Interviewer: What is the target?

Designer: An FHA domain-containing protein from Planctomycetota, possibly just one domain of it. The site is a stretch of strands bordered by loops rich in arginine and lysine. All structures and binding outcomes here are computed, not measured.

Interviewer: The target's sequence is: MPSLTIITGSQAGTTFELASRTLSVGRDPARDMQIIDPRVSRKHAVVRLVDNRHAITPTKAKNGVLVNGREIEGEVVLSDGDEITLGQTVLRFRLETDGDATNAVHHRKVADTRARDANTLR

The starting design, a 76-residue minibinder, is: SEVVADFLGILRMFADEPPSPDLDRFSEREMREFFREAGREGVPEREIDALRREVRERYPRYAERFERAYRRYRRR

Modelled complex:
Amino acid sequence: MPSLTIITGSQAGTTFELASRTLSVGRDPARDMQIIDPRVSRKHAVVRLVDNRHAITPTKAKNGVLVNGREIEGEVVLSDGDEITLGQTVLRFRLETDGDATNAVHHRKVADTRARDANTLR
Amino acid sequence: SEVVADFLGILRMFADEPPSPDLDRFSEREMREFFREAGREGVPEREIDALRREVRERYPRYAERFERAYRRYRRR
């Protein structure tokens, strides 16, 4: 299951499993992916499935979204290992197809997290 | 207001996309959340009316959905 994991700050380790449905990203607690960061807009970005690949888009031109250190202006398809920066928060995108699945280092069980996140988010 | 501007940003983002069940559910959820936030933040009715007119004129595919969310909000 593709995922975005916060790797910085107090939320580090928080993992959002990406569904086929469009997910909202922002500081607002009603967002599917809430980012607790004062530099993040309340309704900052969305993540959606485009041609079997997940993509991220800012909801307004001035909402800063960086992918691998480069600010994006429109929709960008994510590749395994991409780093996404929103405000001061960095997230890592993973496909969970290989490479990054070093289960001995990852103590979180994807199935347990995915089940809880899916029930919480819809 | 900022509440209206945030919503318009989201609306513009998805308005040119082909219709889909996922987009329908997402837009409906965003419209309900917009009205909850507008009520909470005290957005003036004239600003809501201007937005309703803009949606009807510029985004007709979403006009009925937006009006349905507005009517639900007004029942409170």

The first candidate is E33R. In the binder's second helix, E33 lies against the target's A30, near the like-charged D28. What is the expected affinity change?

Designer: A large decrease, with no reliable pose. Arginine might suit D28, but the target's nearby R31 and K43 probably repel it.

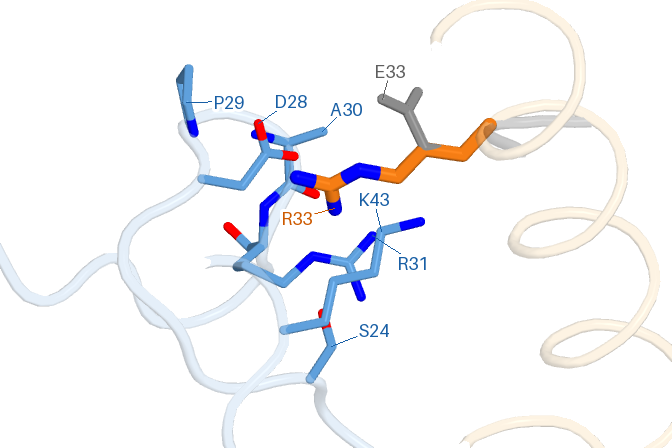
E33R overlaid on the earlier pose near target D28, A30, R31 and K43, with the old side chain gray, the new one orange and target residues blue. Each close-up shows one of several predicted models, with close polar atoms joined by dashes; only those that persist from model to model count as bonds in the text.

Interviewer: Binder D22, in the second helix, touches target R21 and hydrogen-bonds to T22, including its backbone. Suppose D22E were present. Would binding be poorer?

Designer: Yes, far poorer in the prediction, and the pose is uncertain. The charge is unchanged, so those hydrogen bonds probably need aspartate's shorter reach.

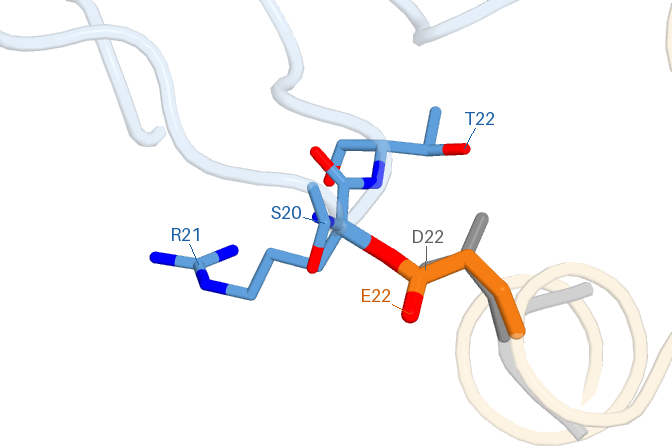
D22E beside target S20, R21 and T22.

Interviewer: E17, in a binder loop, forms a salt bridge with target R48. Is binding enhanced by E17S?

Designer: Yes, it is predicted to be. Serine only grazes R48, while binder F26 gains contact with target S24. Giving up the bridge may let the binder settle more closely. This becomes the best design so far.

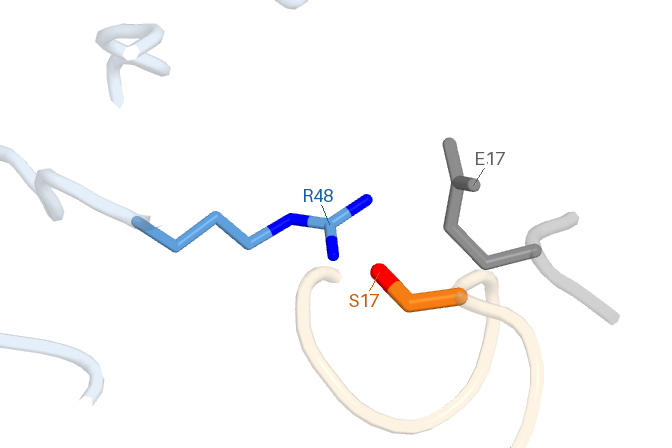
E17S beside target R48.

Interviewer: M13, in the binder's first helix, rests on target V46, T57 and T59. What change is expected from M13A?

Designer: An increase in affinity, so it is carried forward with E17S. Alanine makes little contact, but the neighboring binder F14 now reaches target V46 and R48. Methionine may have kept that ring from the surface.

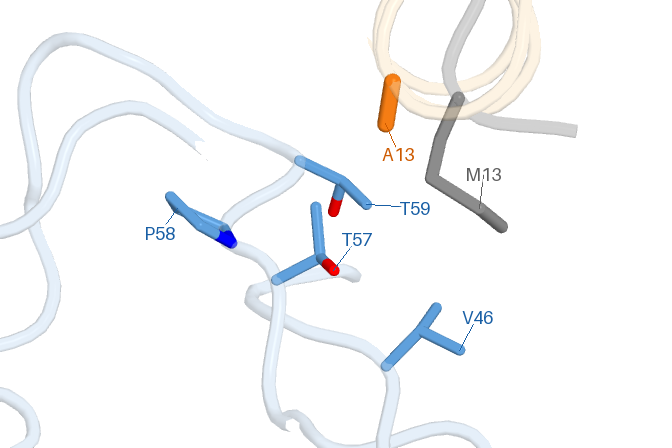
M13A near target V46, T57, P58 and T59.

Interviewer: Binder E30, in the second helix, pairs with target R31. Would E30K make a poorer binder?

Designer: Yes, a much poorer one is predicted, without a dependable pose. Lysine presumably turns a salt bridge into repulsion.

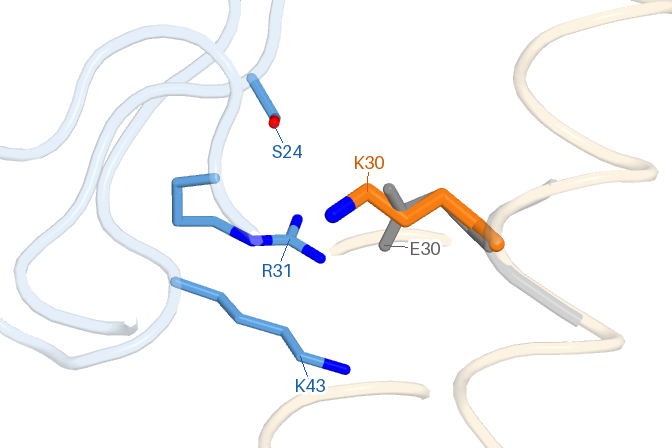
E30K overlaid on the earlier pose near target R31 and K43.

Interviewer: Binder F26, on that helix too, covers target T22, S24 and V46. Does F26T enhance binding?

Designer: No, predicted binding is greatly diminished. Threonine retains only T22. Binder A13 gains target T57, but binder F14 loses V46 and R48, and binder L23 loses R48. The large ring seems to support the packing around it.

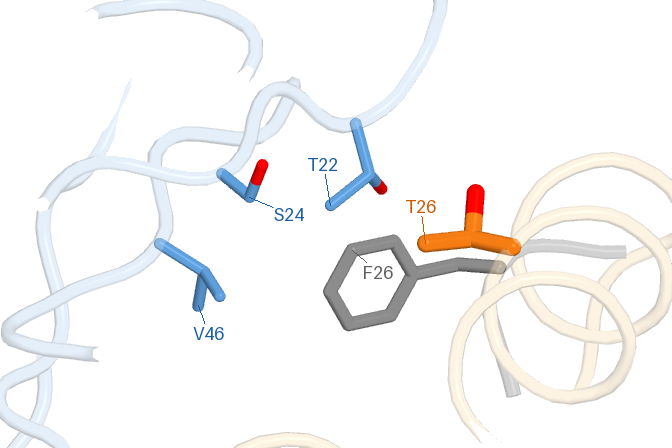
F26T with target T22, S24 and V46.

Interviewer: E2, at the start of the binder's first helix, now only brushes target R42 and K60. What is expected of E2S?

Designer: A large drop in affinity, and no trustworthy pose. Such faint contacts don't explain it, although longer-range attraction to those positive residues may matter.

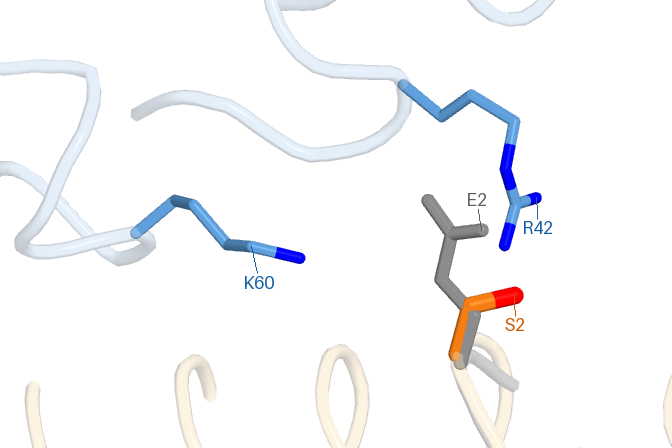
E2S overlaid on the earlier pose near target R42 and K60.

Interviewer: Binder E33 still sits near the negative target D28. Suppose it were alanine. Would binding be poorer?

Designer: No, E33A is modelled as about as good as before, and is not kept. Alanine has no lasting target contact. Glutamate therefore looks dispensable, and the E33R result more likely reflects what arginine adds.

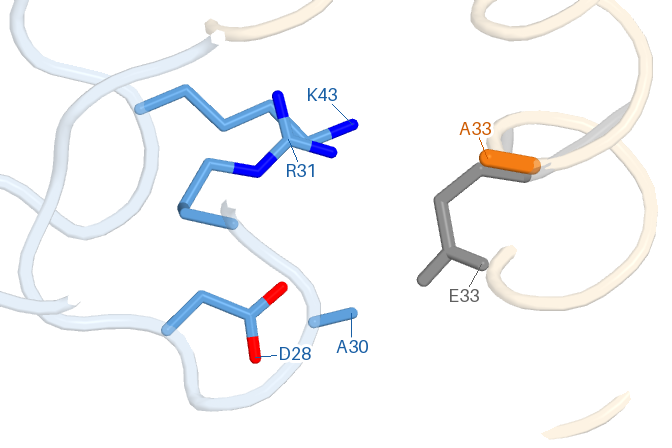
E33A near target D28, A30, R31 and K43.

Interviewer: Binder D22 lies against target R21 and T22, hydrogen-bonding to the latter. Is binding enhanced by D22F?

Designer: No, the prediction is far weaker binding with an unresolved pose. Phenylalanine's ring cannot make those hydrogen bonds and may crowd the loop.

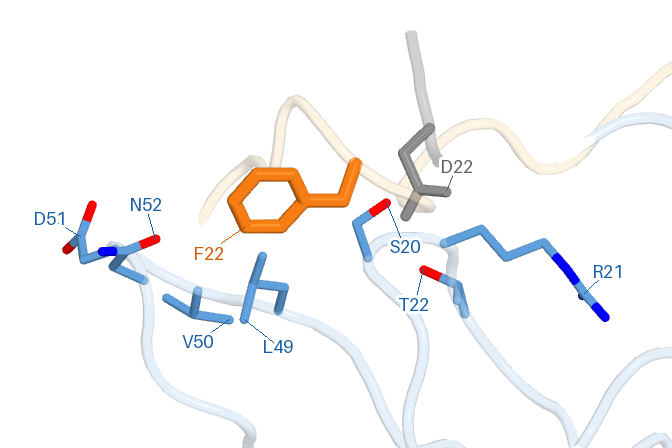
D22F overlaid on the earlier pose near target S20, R21 and T22.

Interviewer: I10, in the binder's first helix, nestles against target K43 and T59. What is the expected change for I10F?

Designer: A large decrease. The ring adds target S24 and V46, and binder E33 gains a salt bridge with R31. However, binder D22 loses its packing against target T22, binder R29 its hydrogen bond to that residue's backbone, and binder L23 its contact with R48. The extra bulk probably levers the binder out of position.

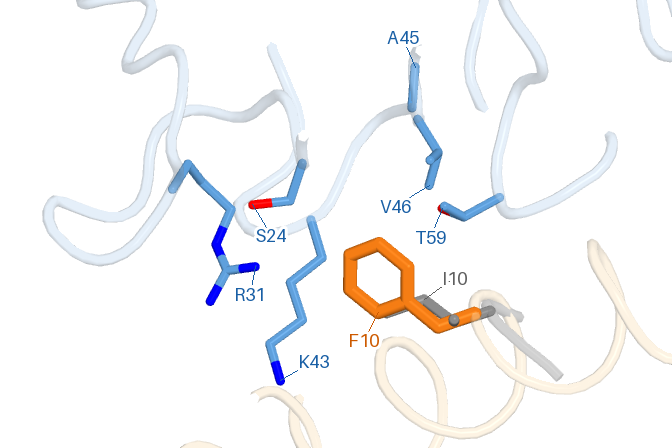
I10F among target S24, K43, V46 and T59.

Interviewer: Suppose D22E and E33R came together, replacing the binder residues at target T22 and near D28. Would binding be poorer?

Designer: Yes, far poorer by prediction, with no convincing pose. Each was damaging alone, and there is no sign that either compensates for the other.

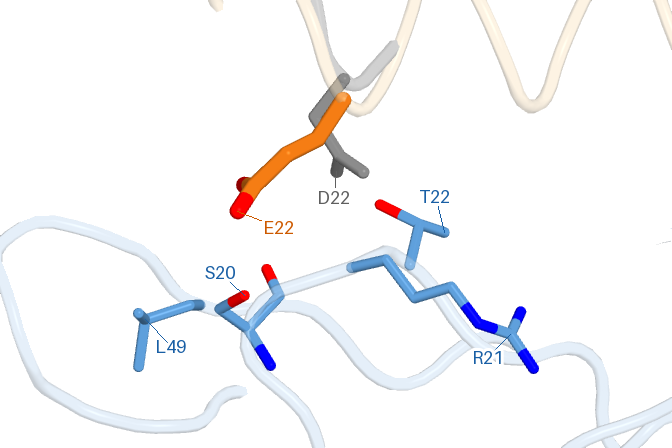
The pair's D22E substitution overlaid on the earlier pose near target R21 and T22.

Interviewer: Binder A13 just skims target T57, P58 and T59. Does A13F enhance binding?

Designer: No, predicted binding is essentially unaltered, so alanine stays. The new ring contacts target T22, V46, R48 and T57, while binder F14 and L23 lose their contacts on that patch. Bulk can evidently fit here, but it seems to trade one set of contacts for another.

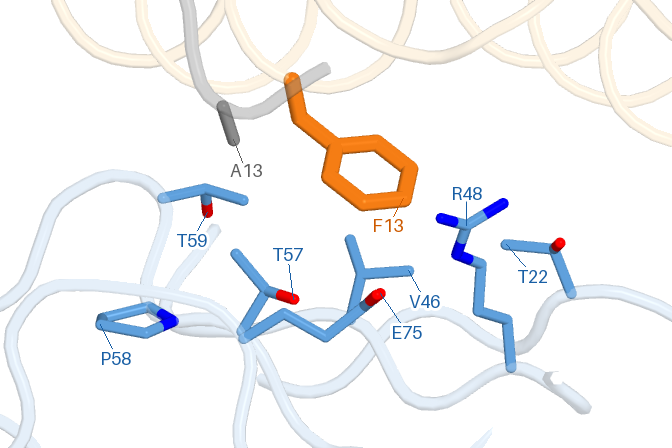
A13F against target T22, V46, R48 and T57.

Interviewer: Next are D6N and G9K, in the binder's first helix. D6 forms salt bridges with target R42 and K60 and touches K43, while G9 hardly meets T59. What is the expected affinity change?

Designer: A large decrease. The binder takes a different pose, with N6 hydrogen-bonding to target Q34 and K9 against I36. Removing a negative charge and adding a positive one probably suits this basic region badly, though the two effects can't be separated.

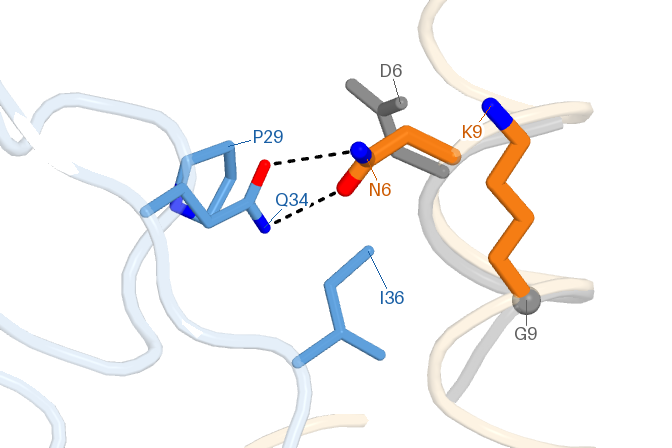
D6N and G9K near target P29, Q34 and I36, with the old binder overlaid on the new pose.

Interviewer: Return to binder I10, against target K43 and T59. Would I10S make a poorer binder?

Designer: Yes, a far poorer one is predicted. Serine scarcely reaches either residue, and binder F14 and L23 lose their contacts too. Together with I10F, this suggests a space suited to a medium-sized hydrophobic side chain.

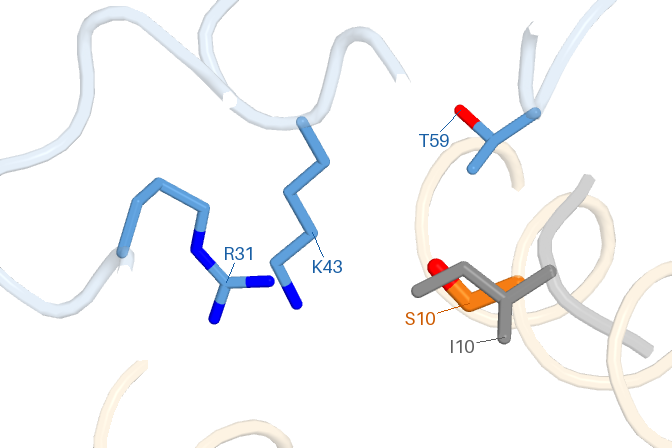
I10S near target R31, K43 and T59.

Interviewer: Now D22Y with E37Q. Binder D22 holds target T22, and E37, in the second helix, forms salt bridges with target R42 and K43, close to D28. Is binding enhanced?

Designer: No, computed binding is sharply diminished and the pose is in doubt. Both substitutions remove a negative charge facing a basic surface. Given the other results at binder position 22, tyrosine could account for it alone, so E37's share is unknown.

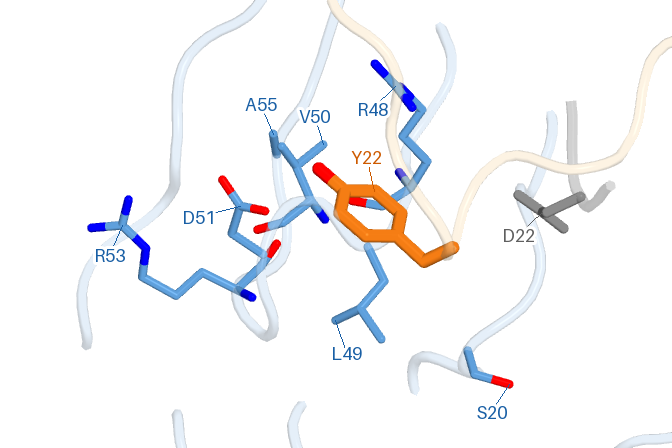
The pair's D22Y substitution overlaid on the earlier pose near target S20, R48 and V50.

Interviewer: What is expected when F26Q replaces the binder's ring on target T22, S24 and V46?

Designer: A large loss of affinity, with no settled pose. Glutamine is longer than threonine, but probably also lacks the broad nonpolar face this patch favors.

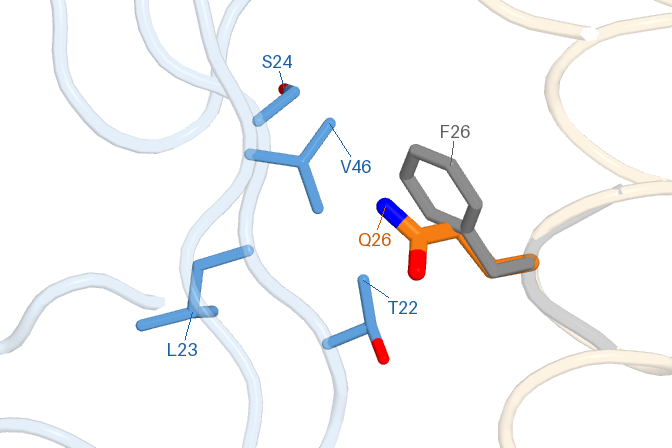
F26Q overlaid on the earlier pose near target T22, S24 and V46.

Interviewer: Binder M31, in the second helix, and R65, in the fourth, make no lasting target contact. Suppose M31A and R65A were present. Would binding be poorer?

Designer: No, it is predicted to be better, and the pair joins the best design so far. Neither alanine holds the target, though binder F14 gains target T57. The contacts don't really explain the gain, and neither substitution can be credited alone. Helix packing or reduced positive charge might contribute.

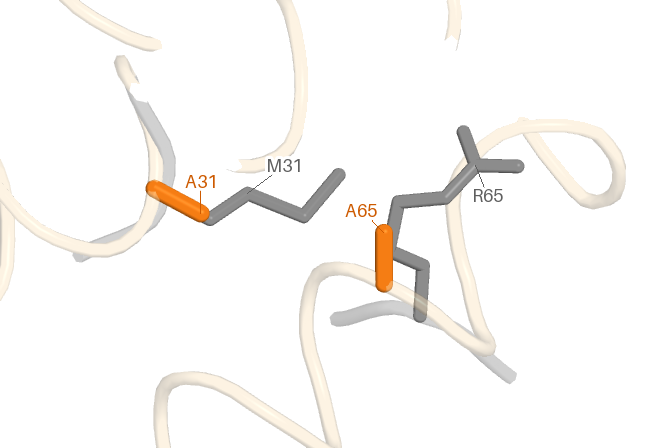
M31A and R65A, with no target residue close enough to draw.

Interviewer: Consider D22S with R29Y. Binder D22 and R29, both in the second helix, hydrogen-bond to the backbone of target T22, and R29 sits near the like-charged R21. Is binding enhanced?

Designer: No, predicted binding is greatly diminished, and no pose is well supported. Any relief from repulsion is probably outweighed by disrupting the hydrogen bonds to T22, but neither substitution is isolated.

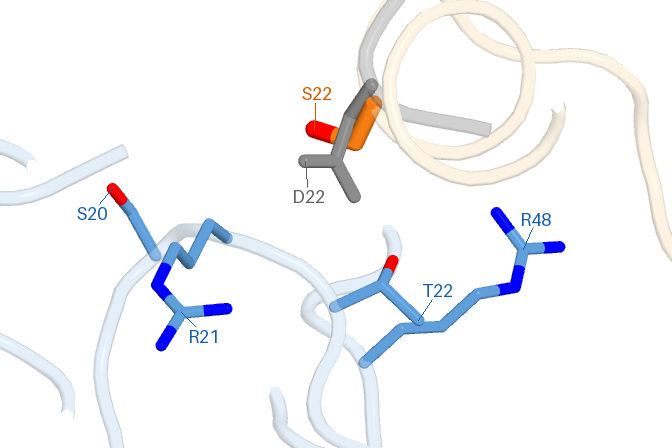
The pair's D22S substitution overlaid on the earlier pose near target S20, R21 and T22.

Interviewer: Which design is best overall?

Designer: The one with E17S, M13A, M31A and R65A. It is predicted to bind far better than the start, with a confidently modelled interface.

Its sequence is: SEVVADFLGILRAFADSPPSPDLDRFSEREAREFFREAGREGVPEREIDALRREVRERYPRYAEAFERAYRRYRRR

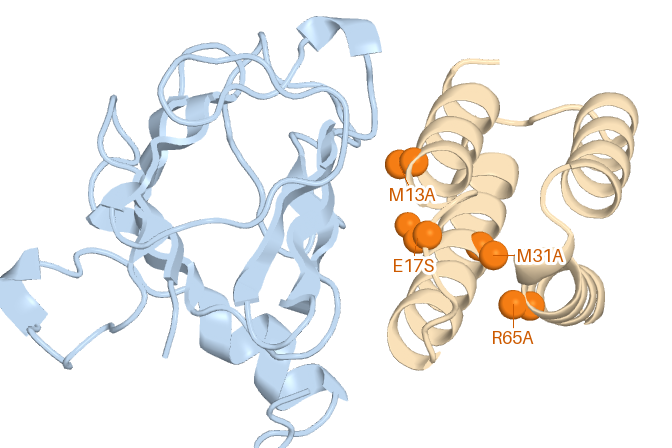
The final complex, with the target pale blue, the binder pale orange and the side chains that differ from the start as orange spheres.

Interviewer: What does this target want from a binder?

Designer: The predictions favor a fitted hydrophobic center with acidic edges. At the center, they favor the binder's medium-sized I10 against target K43 and T59, and its aromatic F26 over T22, S24 and V46. Binder F14 and L23 complete the packing around target R48, with alanine at binder position 13 and serine at 17 apparently leaving them room.

At the edges, they favor binder D22 hydrogen-bonded to target T22, and E30 paired with target R31. Binder E2 also matters, for unclear reasons. Binder D6 and E37 form further salt bridges and R29 a backbone hydrogen bond, though these three change only in pairs of substitutions.

The predictions disfavor positive charge at binder positions 30 and 33, a ring or a small polar residue at 10, polar replacements at 26, and even a slightly longer side chain at 22. Extra contacts offer no predicted gain when they displace those of their neighbors.